Client: My target is a DUF5751 domain-containing protein from Acidianus, possibly just one domain of it.

Target sequence: MKLLFVIINNLSNKEHLLEIISKFNGYLFPEIVHIPISAFNWSKNCYSLDKITQLLSVRFNRYPVNYVIAISNLDICENVKNTINDKIVLINEKLEDLSNVYNTIKNLS

Starting nanobody: QVQLQESGGGLVQAGGSLRLSCAASGSSISGAVVGWYRQAPGKQREFVAISYDGATAYAGSVKGRFTISRDNAKNTVYLQMNSLEPEDTAVYYCNVSDDFDSYWGQGTQVTVSA

Backbone model:
């Protein structure tokens, strides 16, 4: 199983999240991607879940990975902790308990 | 547009130390995700260390022995490698990731003899 980790915006709990990512070293696609908030310049105040997922799907569909794990600090319009759509796993850092992130990713296998 | 040049590799005895450098040009590394990866002969490229916005993380096999750092004024990423083991022998690559783009250096060979 191969995982691409994507960091969206500036994470507030970056040390904890990087430690979680390092625990998946044997599953890592050898690249970790950062997407700045400026990449989402279509939004006013909140960011549509569907639009985020579509951008990630188009951008990363050719990567030879089983999952794209996107950890986001964006203010997502929908009140969701995480979603799985095809190979896109979106984790909402603003709502998700970081103690659960490791288990969420581990359970994908 | 971002160009990366690794240096500092070489031959070293087990227990020794090396410091790798990765000089970036064309764009600032400030705010970017920067990292070191390595590839041993016949193996897949693997994660070694990552630095993002003041935070760091390491592969379990190098934690406590290797230290990633950066000097934003010199636009340079470093990897301090201490207590080297023969299993650390590989080509080491630096990586800079920002704004959907990922850039790689050419790599620098590190060889650790018993």

Where does the nanobody sit?

Consultant: Its CDR2 lies against the target helix bearing K14, E15 and L18, while CDR3 runs along target residues E31 to I35 and reaches R59. Numbering is sequential along each chain, not an antibody scheme. All structures and effects here come from computer prediction, not measurement. Each candidate is compared with the template, the best design so far.

Client: Binder I50 rests on target L18 and I32, and Y58 grazes target S22. Would I regret ordering I50V with Y58F?

Consultant: No, predicted binding improves, and this becomes the template. V50 and F58 keep the same partners, so the contacts don't explain the gain.

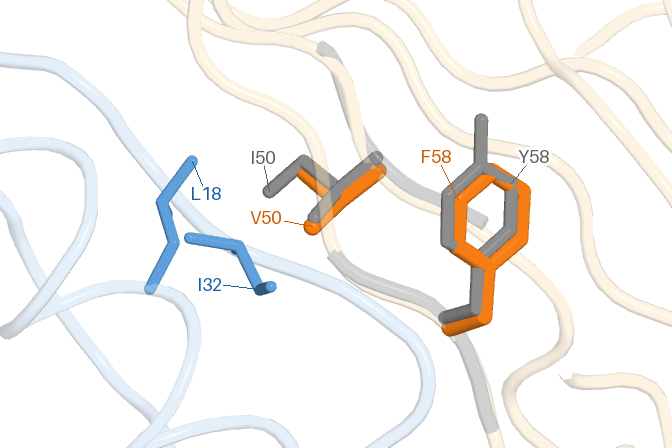
I50V and Y58F near target L18 and I32, with old side chains gray, new ones orange and target residues blue. Only one of the repeated predictions is pictured each time, with dashes for its possible hydrogen bonds; the text goes by what most predictions agree on, which may be fewer bonds.

Client: How would binding shift with V50E and D101E? V50 touches target L18 and I32, and D101 brushes target R59.

Consultant: It would likely weaken sharply, with no reliable pose. Burying a carboxylate against two greasy side chains is a plausible cause, though D101E may contribute.

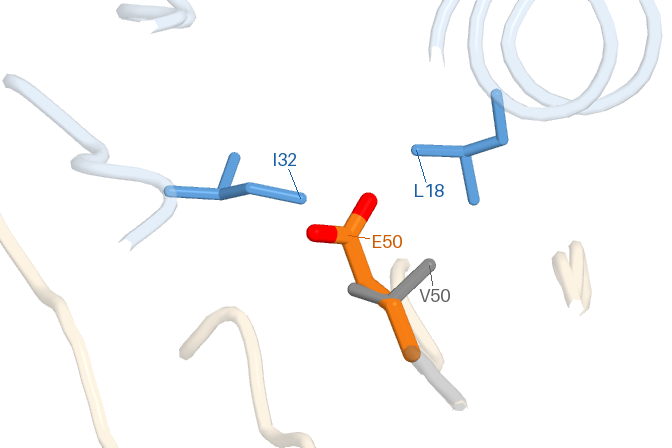
V50E laid onto the template's pose, beside target L18 and I32.

Client: G31 skims target H34, and T56 skims target L18. What do you expect from G31S with T56H?

Consultant: Probably stronger binding, so both enter the template. S31 has no consistent partner and H56 still only skims L18, leaving the improvement unexplained.

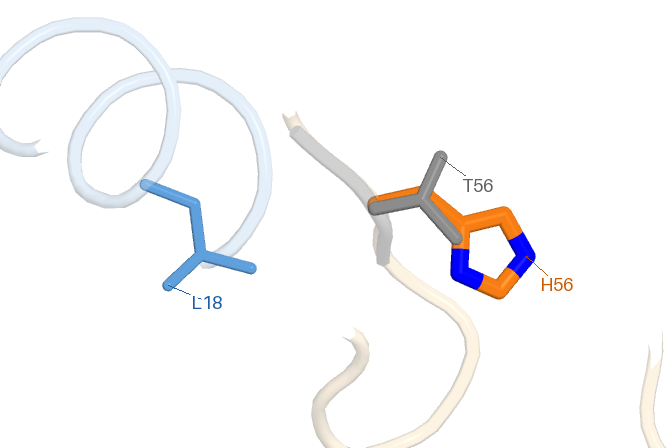
T56H beside target L18.

Client: Y52 lies against target I7, K14 and H34, hydrogen-bonding to N10 and the N9 backbone. F100 nestles among target I35, A39, L55 and R59. Is binding better after Y52E and F100A, or not?

Consultant: It's predicted to be far worse, with no dependable placement. Both replacements remove a well-packed ring, and either loss could be responsible.

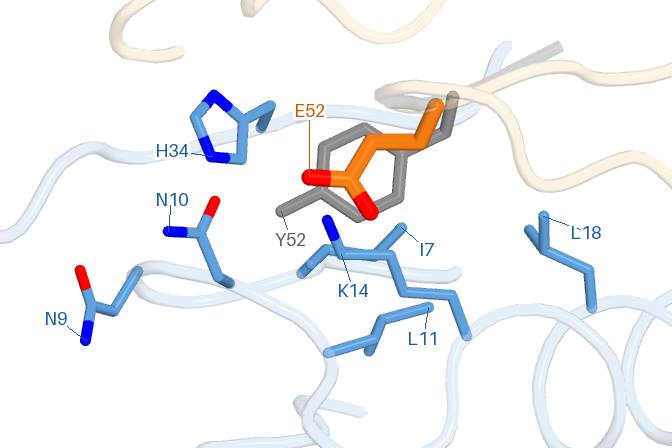
Y52E among target I7, N9, N10, K14 and H34.

Client: Binder V33 contacts target I32 and H34, and S102 hydrogen-bonds to target E31. What's your best estimate for V33T with S102Q?

Consultant: Binding weakens greatly, by this estimate, and the pose becomes uncertain. Threonine may be too polar for that contact, or glutamine too long for serine's bond.

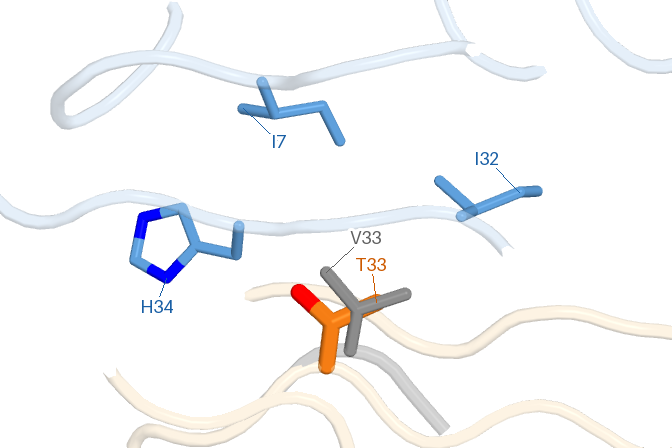
Binder V33T near target I7, I32 and H34.

Client: V50 sits on target L18 and I32, while D98 just reaches target H34. Would I regret V50T with D98Y?

Consultant: Probably; predicted binding is much worse, without a convincing pose. Threonine has valine's shape but brings a hydroxyl to an oily patch. The bulky tyrosine could also interfere.

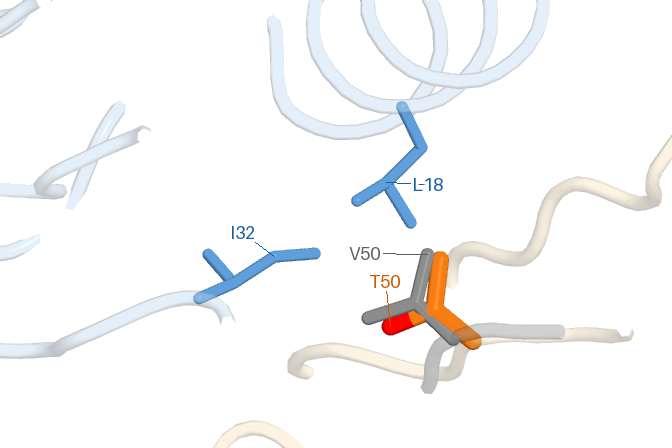
V50T beside target L18 and I32.

Client: A55 lies against target K14 and E15, and F58 grazes target S22. How would binding shift with A55P and F58L?

Consultant: It would likely fall steeply, and no trustworthy pose emerges. Proline restricts the backbone and might distort CDR2, although losing the ring at 58 could matter too.

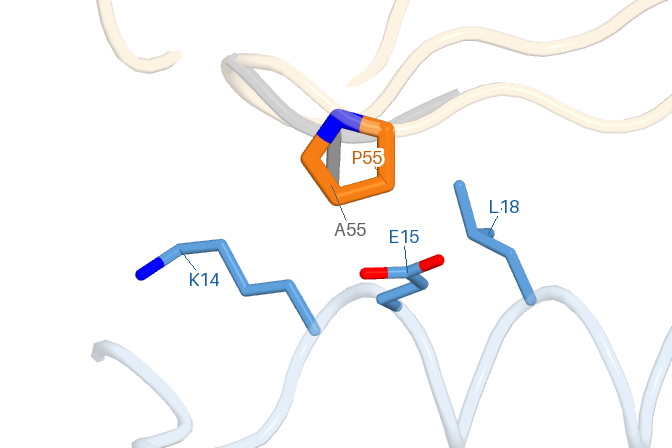
A55P near target K14, E15 and L18.

Client: Take A55 again, on target K14 and E15, and F100, in the target's I35, A39, L55 and R59 pocket. What should A55R with F100D do?

Consultant: Probably weaken binding severely; the model cannot place it confidently. Opposite charges lie nearby for both, but arginine may crowd the helix, and aspartate cannot replace a ring's hydrophobic packing.

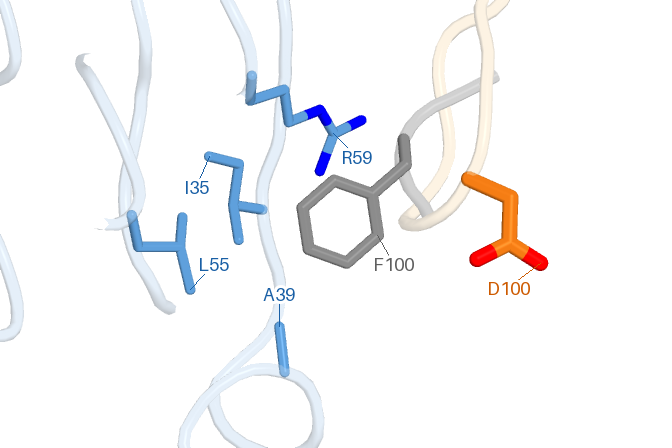
F100D among target I35, A39, L55 and R59.

Client: V50 touches target L18 and I32. S97 touches target V33 and hydrogen-bonds to the I32 and H34 backbone. Is binding better after V50I and S97N?

Consultant: Not better; it's predicted to be about the same, so the template stays. I50 keeps both partners. N97 bonds to target E31 and the H34 backbone, while binder S102 loses its E31 bond, perhaps an even trade.

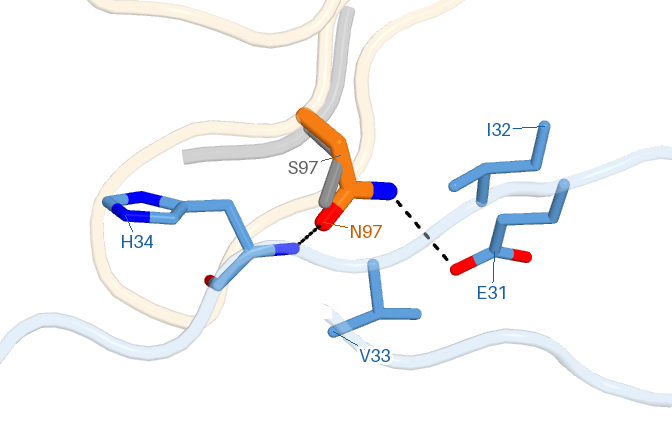
S97N along target E31, I32, V33 and H34.

Client: A57 rests on target L18, and F58 is just within reach of target S22. Your estimate for A57D with F58Y?

Consultant: Much weaker, by this estimate, with no settled pose. The starting design accommodated Y58, so I suspect the charge placed against L18.

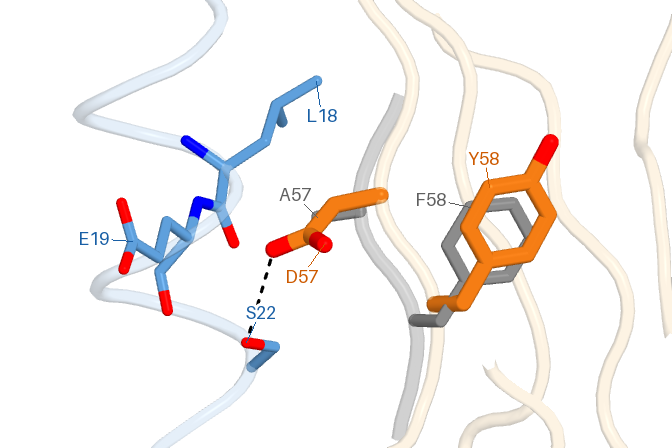
A57D and F58Y near target L18, E19 and S22.

Client: N95 lightly contacts target E31 and I32, and F100 fills the pocket by target I35 and L55. Would I regret N95W with F100H?

Consultant: Probably; modelled binding gets far worse. W95 presses on E31 and I32 and bonds to the target's P30 backbone, but H100 only brushes R59. The vacated pocket may outweigh those new contacts.

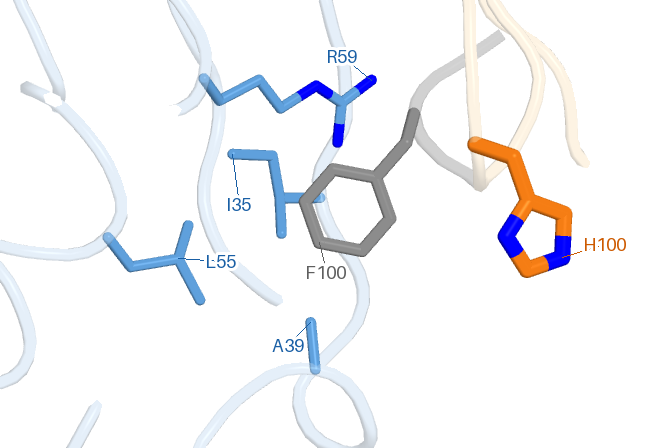
F100H with target I35, A39, L55 and R59.

Client: S97 bonds to the target backbone at I32 and H34, which D98 also skims. How would binding shift with S97V and D98S?

Consultant: It would likely drop a long way, and the pose is unreliable. Valine has no side-chain group for hydrogen bonding, which may explain it, but D98S isn't tested separately.

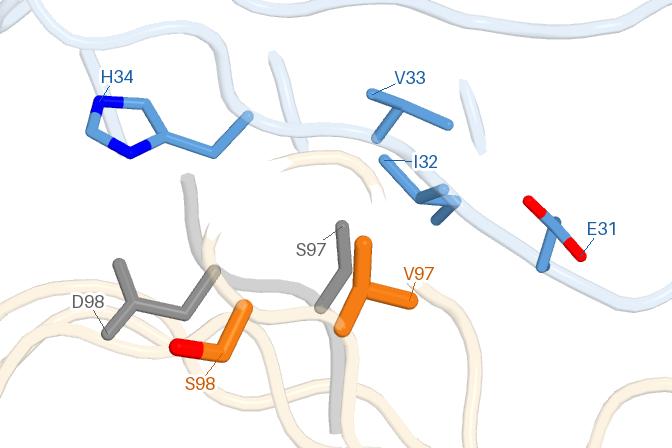
S97V and D98S along target E31 to H34.

Client: F100 occupies the pocket by target A39 and L55, and S102 bonds to target E31. What do you expect of F100Y with S102E?

Consultant: Probably much weaker binding, with no credible pose. The added hydroxyl may not fit the pocket, and E102 could repel E31.

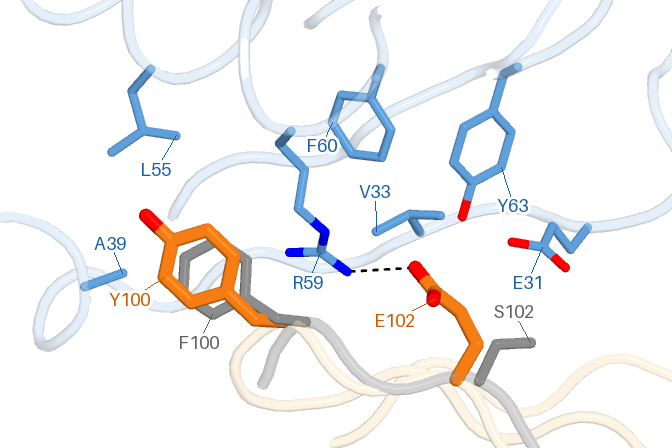
F100Y and S102E near target E31, A39, L55, R59 and Y63.

Client: Binder V33 contacts target I32 and H34, and V50 contacts target L18 and I32. Is binding better after V33T and V50I?

Consultant: No, it's computed to be far worse. I50 keeps its partners, but T33 hardly reaches its own. Binder Y52 gains target L18, while Y37 loses its bond to the target's E31 backbone and F100 loses target I35. Since I50 was tolerated earlier, T33 is the likelier cause.

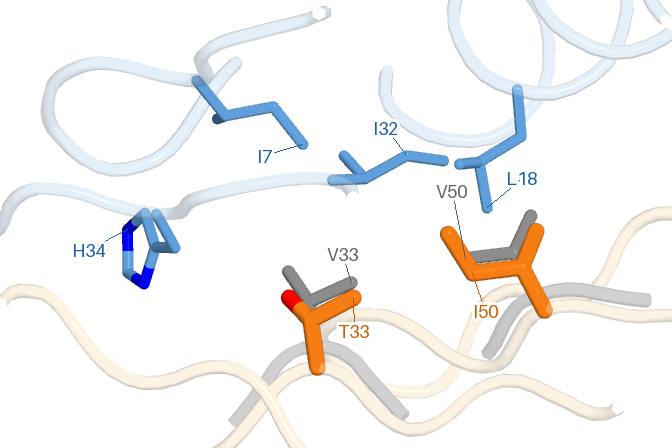
Binder V50I and V33T near target I7, L18, I32 and H34.

Client: Y52 sits among target I7, K14 and H34, and D53 forms a salt bridge with K14. Your estimate for Y52G with D53Y?

Consultant: Binding weakens drastically, by this estimate, leaving no clear pose. Ring packing and a charge pair go together, and a tyrosine one position along apparently cannot compensate.

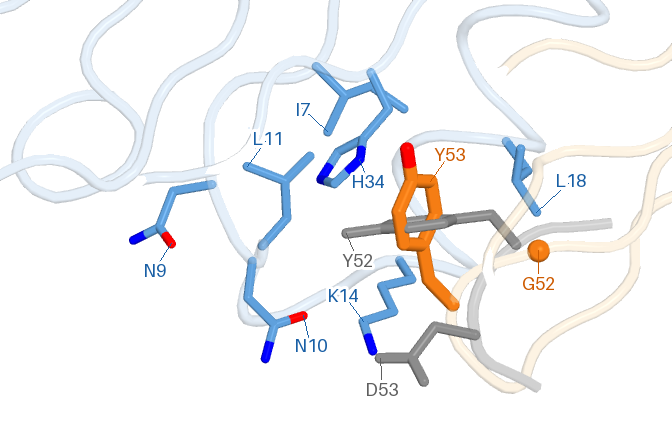
Y52G and D53Y near target I7, N9, K14 and H34.

Client: G54 grazes target E15, and D99 leans on target P36. Would I regret G54W with D99A?

Consultant: No, predicted binding improves greatly, making this the template. W54 lies against E15, while A99 contacts target I35 and bonds through its backbone to target R59. Binder Y37 switches its backbone bond from target E31 to I32, Y52 gains one to target L11, and F47 leaves target S22 and N25. Added surface and one less charge may both help the nanobody settle.

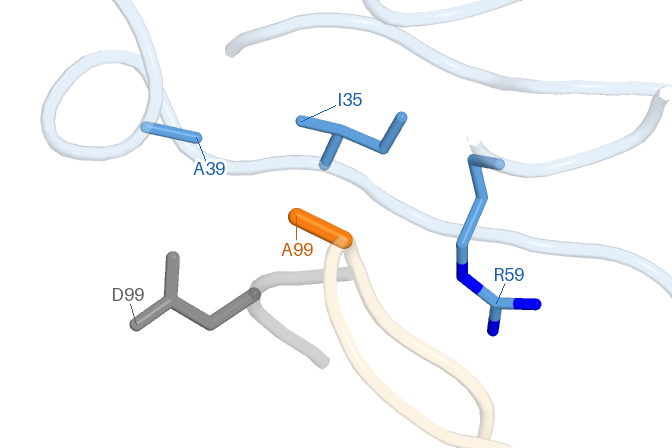
D99A near target I35, A39 and R59, with the old binder laid onto the new pose.

Client: A55 touches target K14 and E15. S97 now bonds to target E31 and pairs backbones with target H34. How would binding shift with A55S and S97D?

Consultant: It would likely weaken sharply, with no assured pose. D97 would put a negative charge beside E31, and serine may suit position 55 less than alanine does.

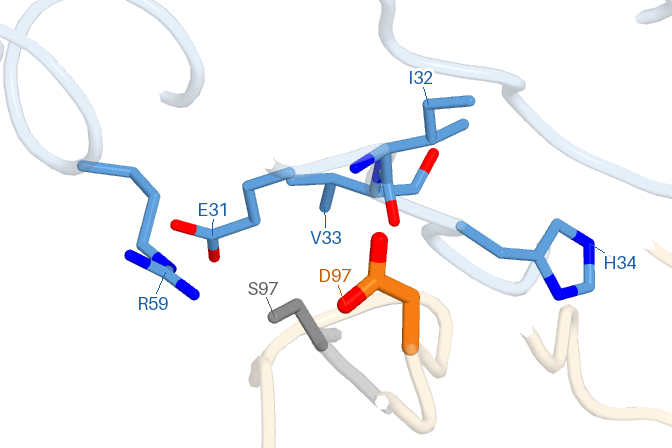
S97D laid onto the template's pose, near target E31, H34 and R59.

Client: Y52 now contacts target I7, L11, K14 and L18, bonding to the N9 and L11 backbone. D101's backbone bonds to target R59. What should Y52E with D101N do?

Consultant: Probably weaken binding greatly. N101 keeps its bond, but E52 loses I7, L18 and N9, retaining only L11 and K14. Binder S97 also loses target E31 and its backbone pairing with H34. The missing ring seems the main cost.

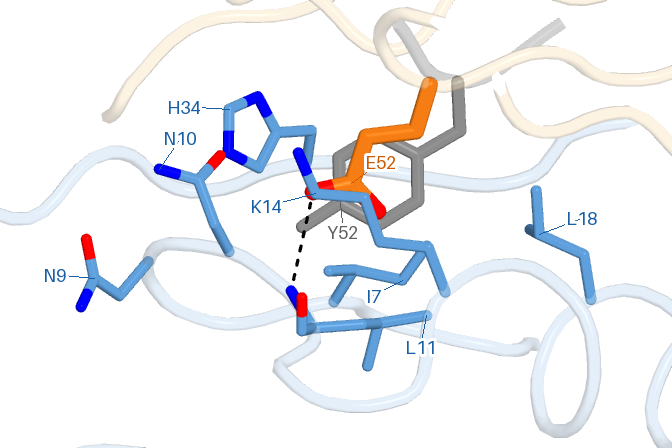
Y52E among target I7, N9, L11, K14 and L18.

Client: Which design comes out best?

Consultant: The one carrying G31S, I50V, G54W, T56H, Y58F and D99A. It has a confidently modelled interface and is predicted to bind far better than the start.

Final sequence: QVQLQESGGGLVQAGGSLRLSCAASGSSISSAVVGWYRQAPGKQREFVAVSYDWAHAFAGSVKGRFTISRDNAKNTVYLQMNSLEPEDTAVYYCNVSDAFDSYWGQGTQVTVSA

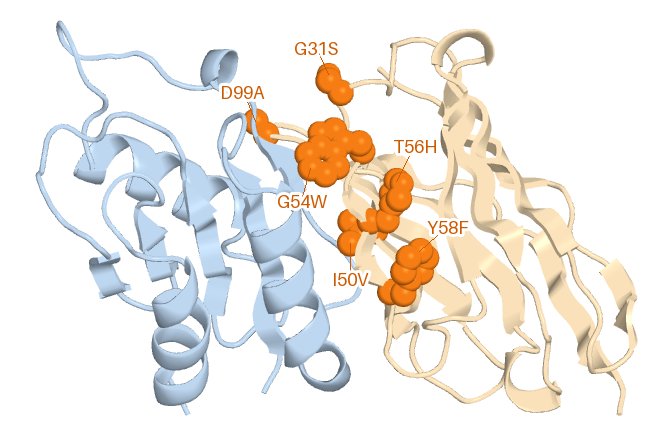
The final complex, target pale blue and binder pale orange, with changed side chains as orange spheres.

Client: So what does this target want from a binder?

Consultant: The predictions favor nonpolar side chains at binder positions 33, 50 and 57, facing target H34, I32 and L18. They favor aromatic Y52 near target I7 and L11, D53 paired with target K14, and small A55 against the helix. W54 and A99 are favored as a pair.

In CDR3, they favor a neutral hydrogen-bonding residue at 97 and serine at 102, both by target E31, with the loop's backbone bonding to target H34 and R59. I'd keep F100: it isn't among the final model's firm contacts, but every candidate replacing it fares much worse.

Avoid polar groups on the hydrophobic patch, acids beside target E31 and loss of the ring at 52. Replacements always come in pairs here, so each single-position preference is an inference.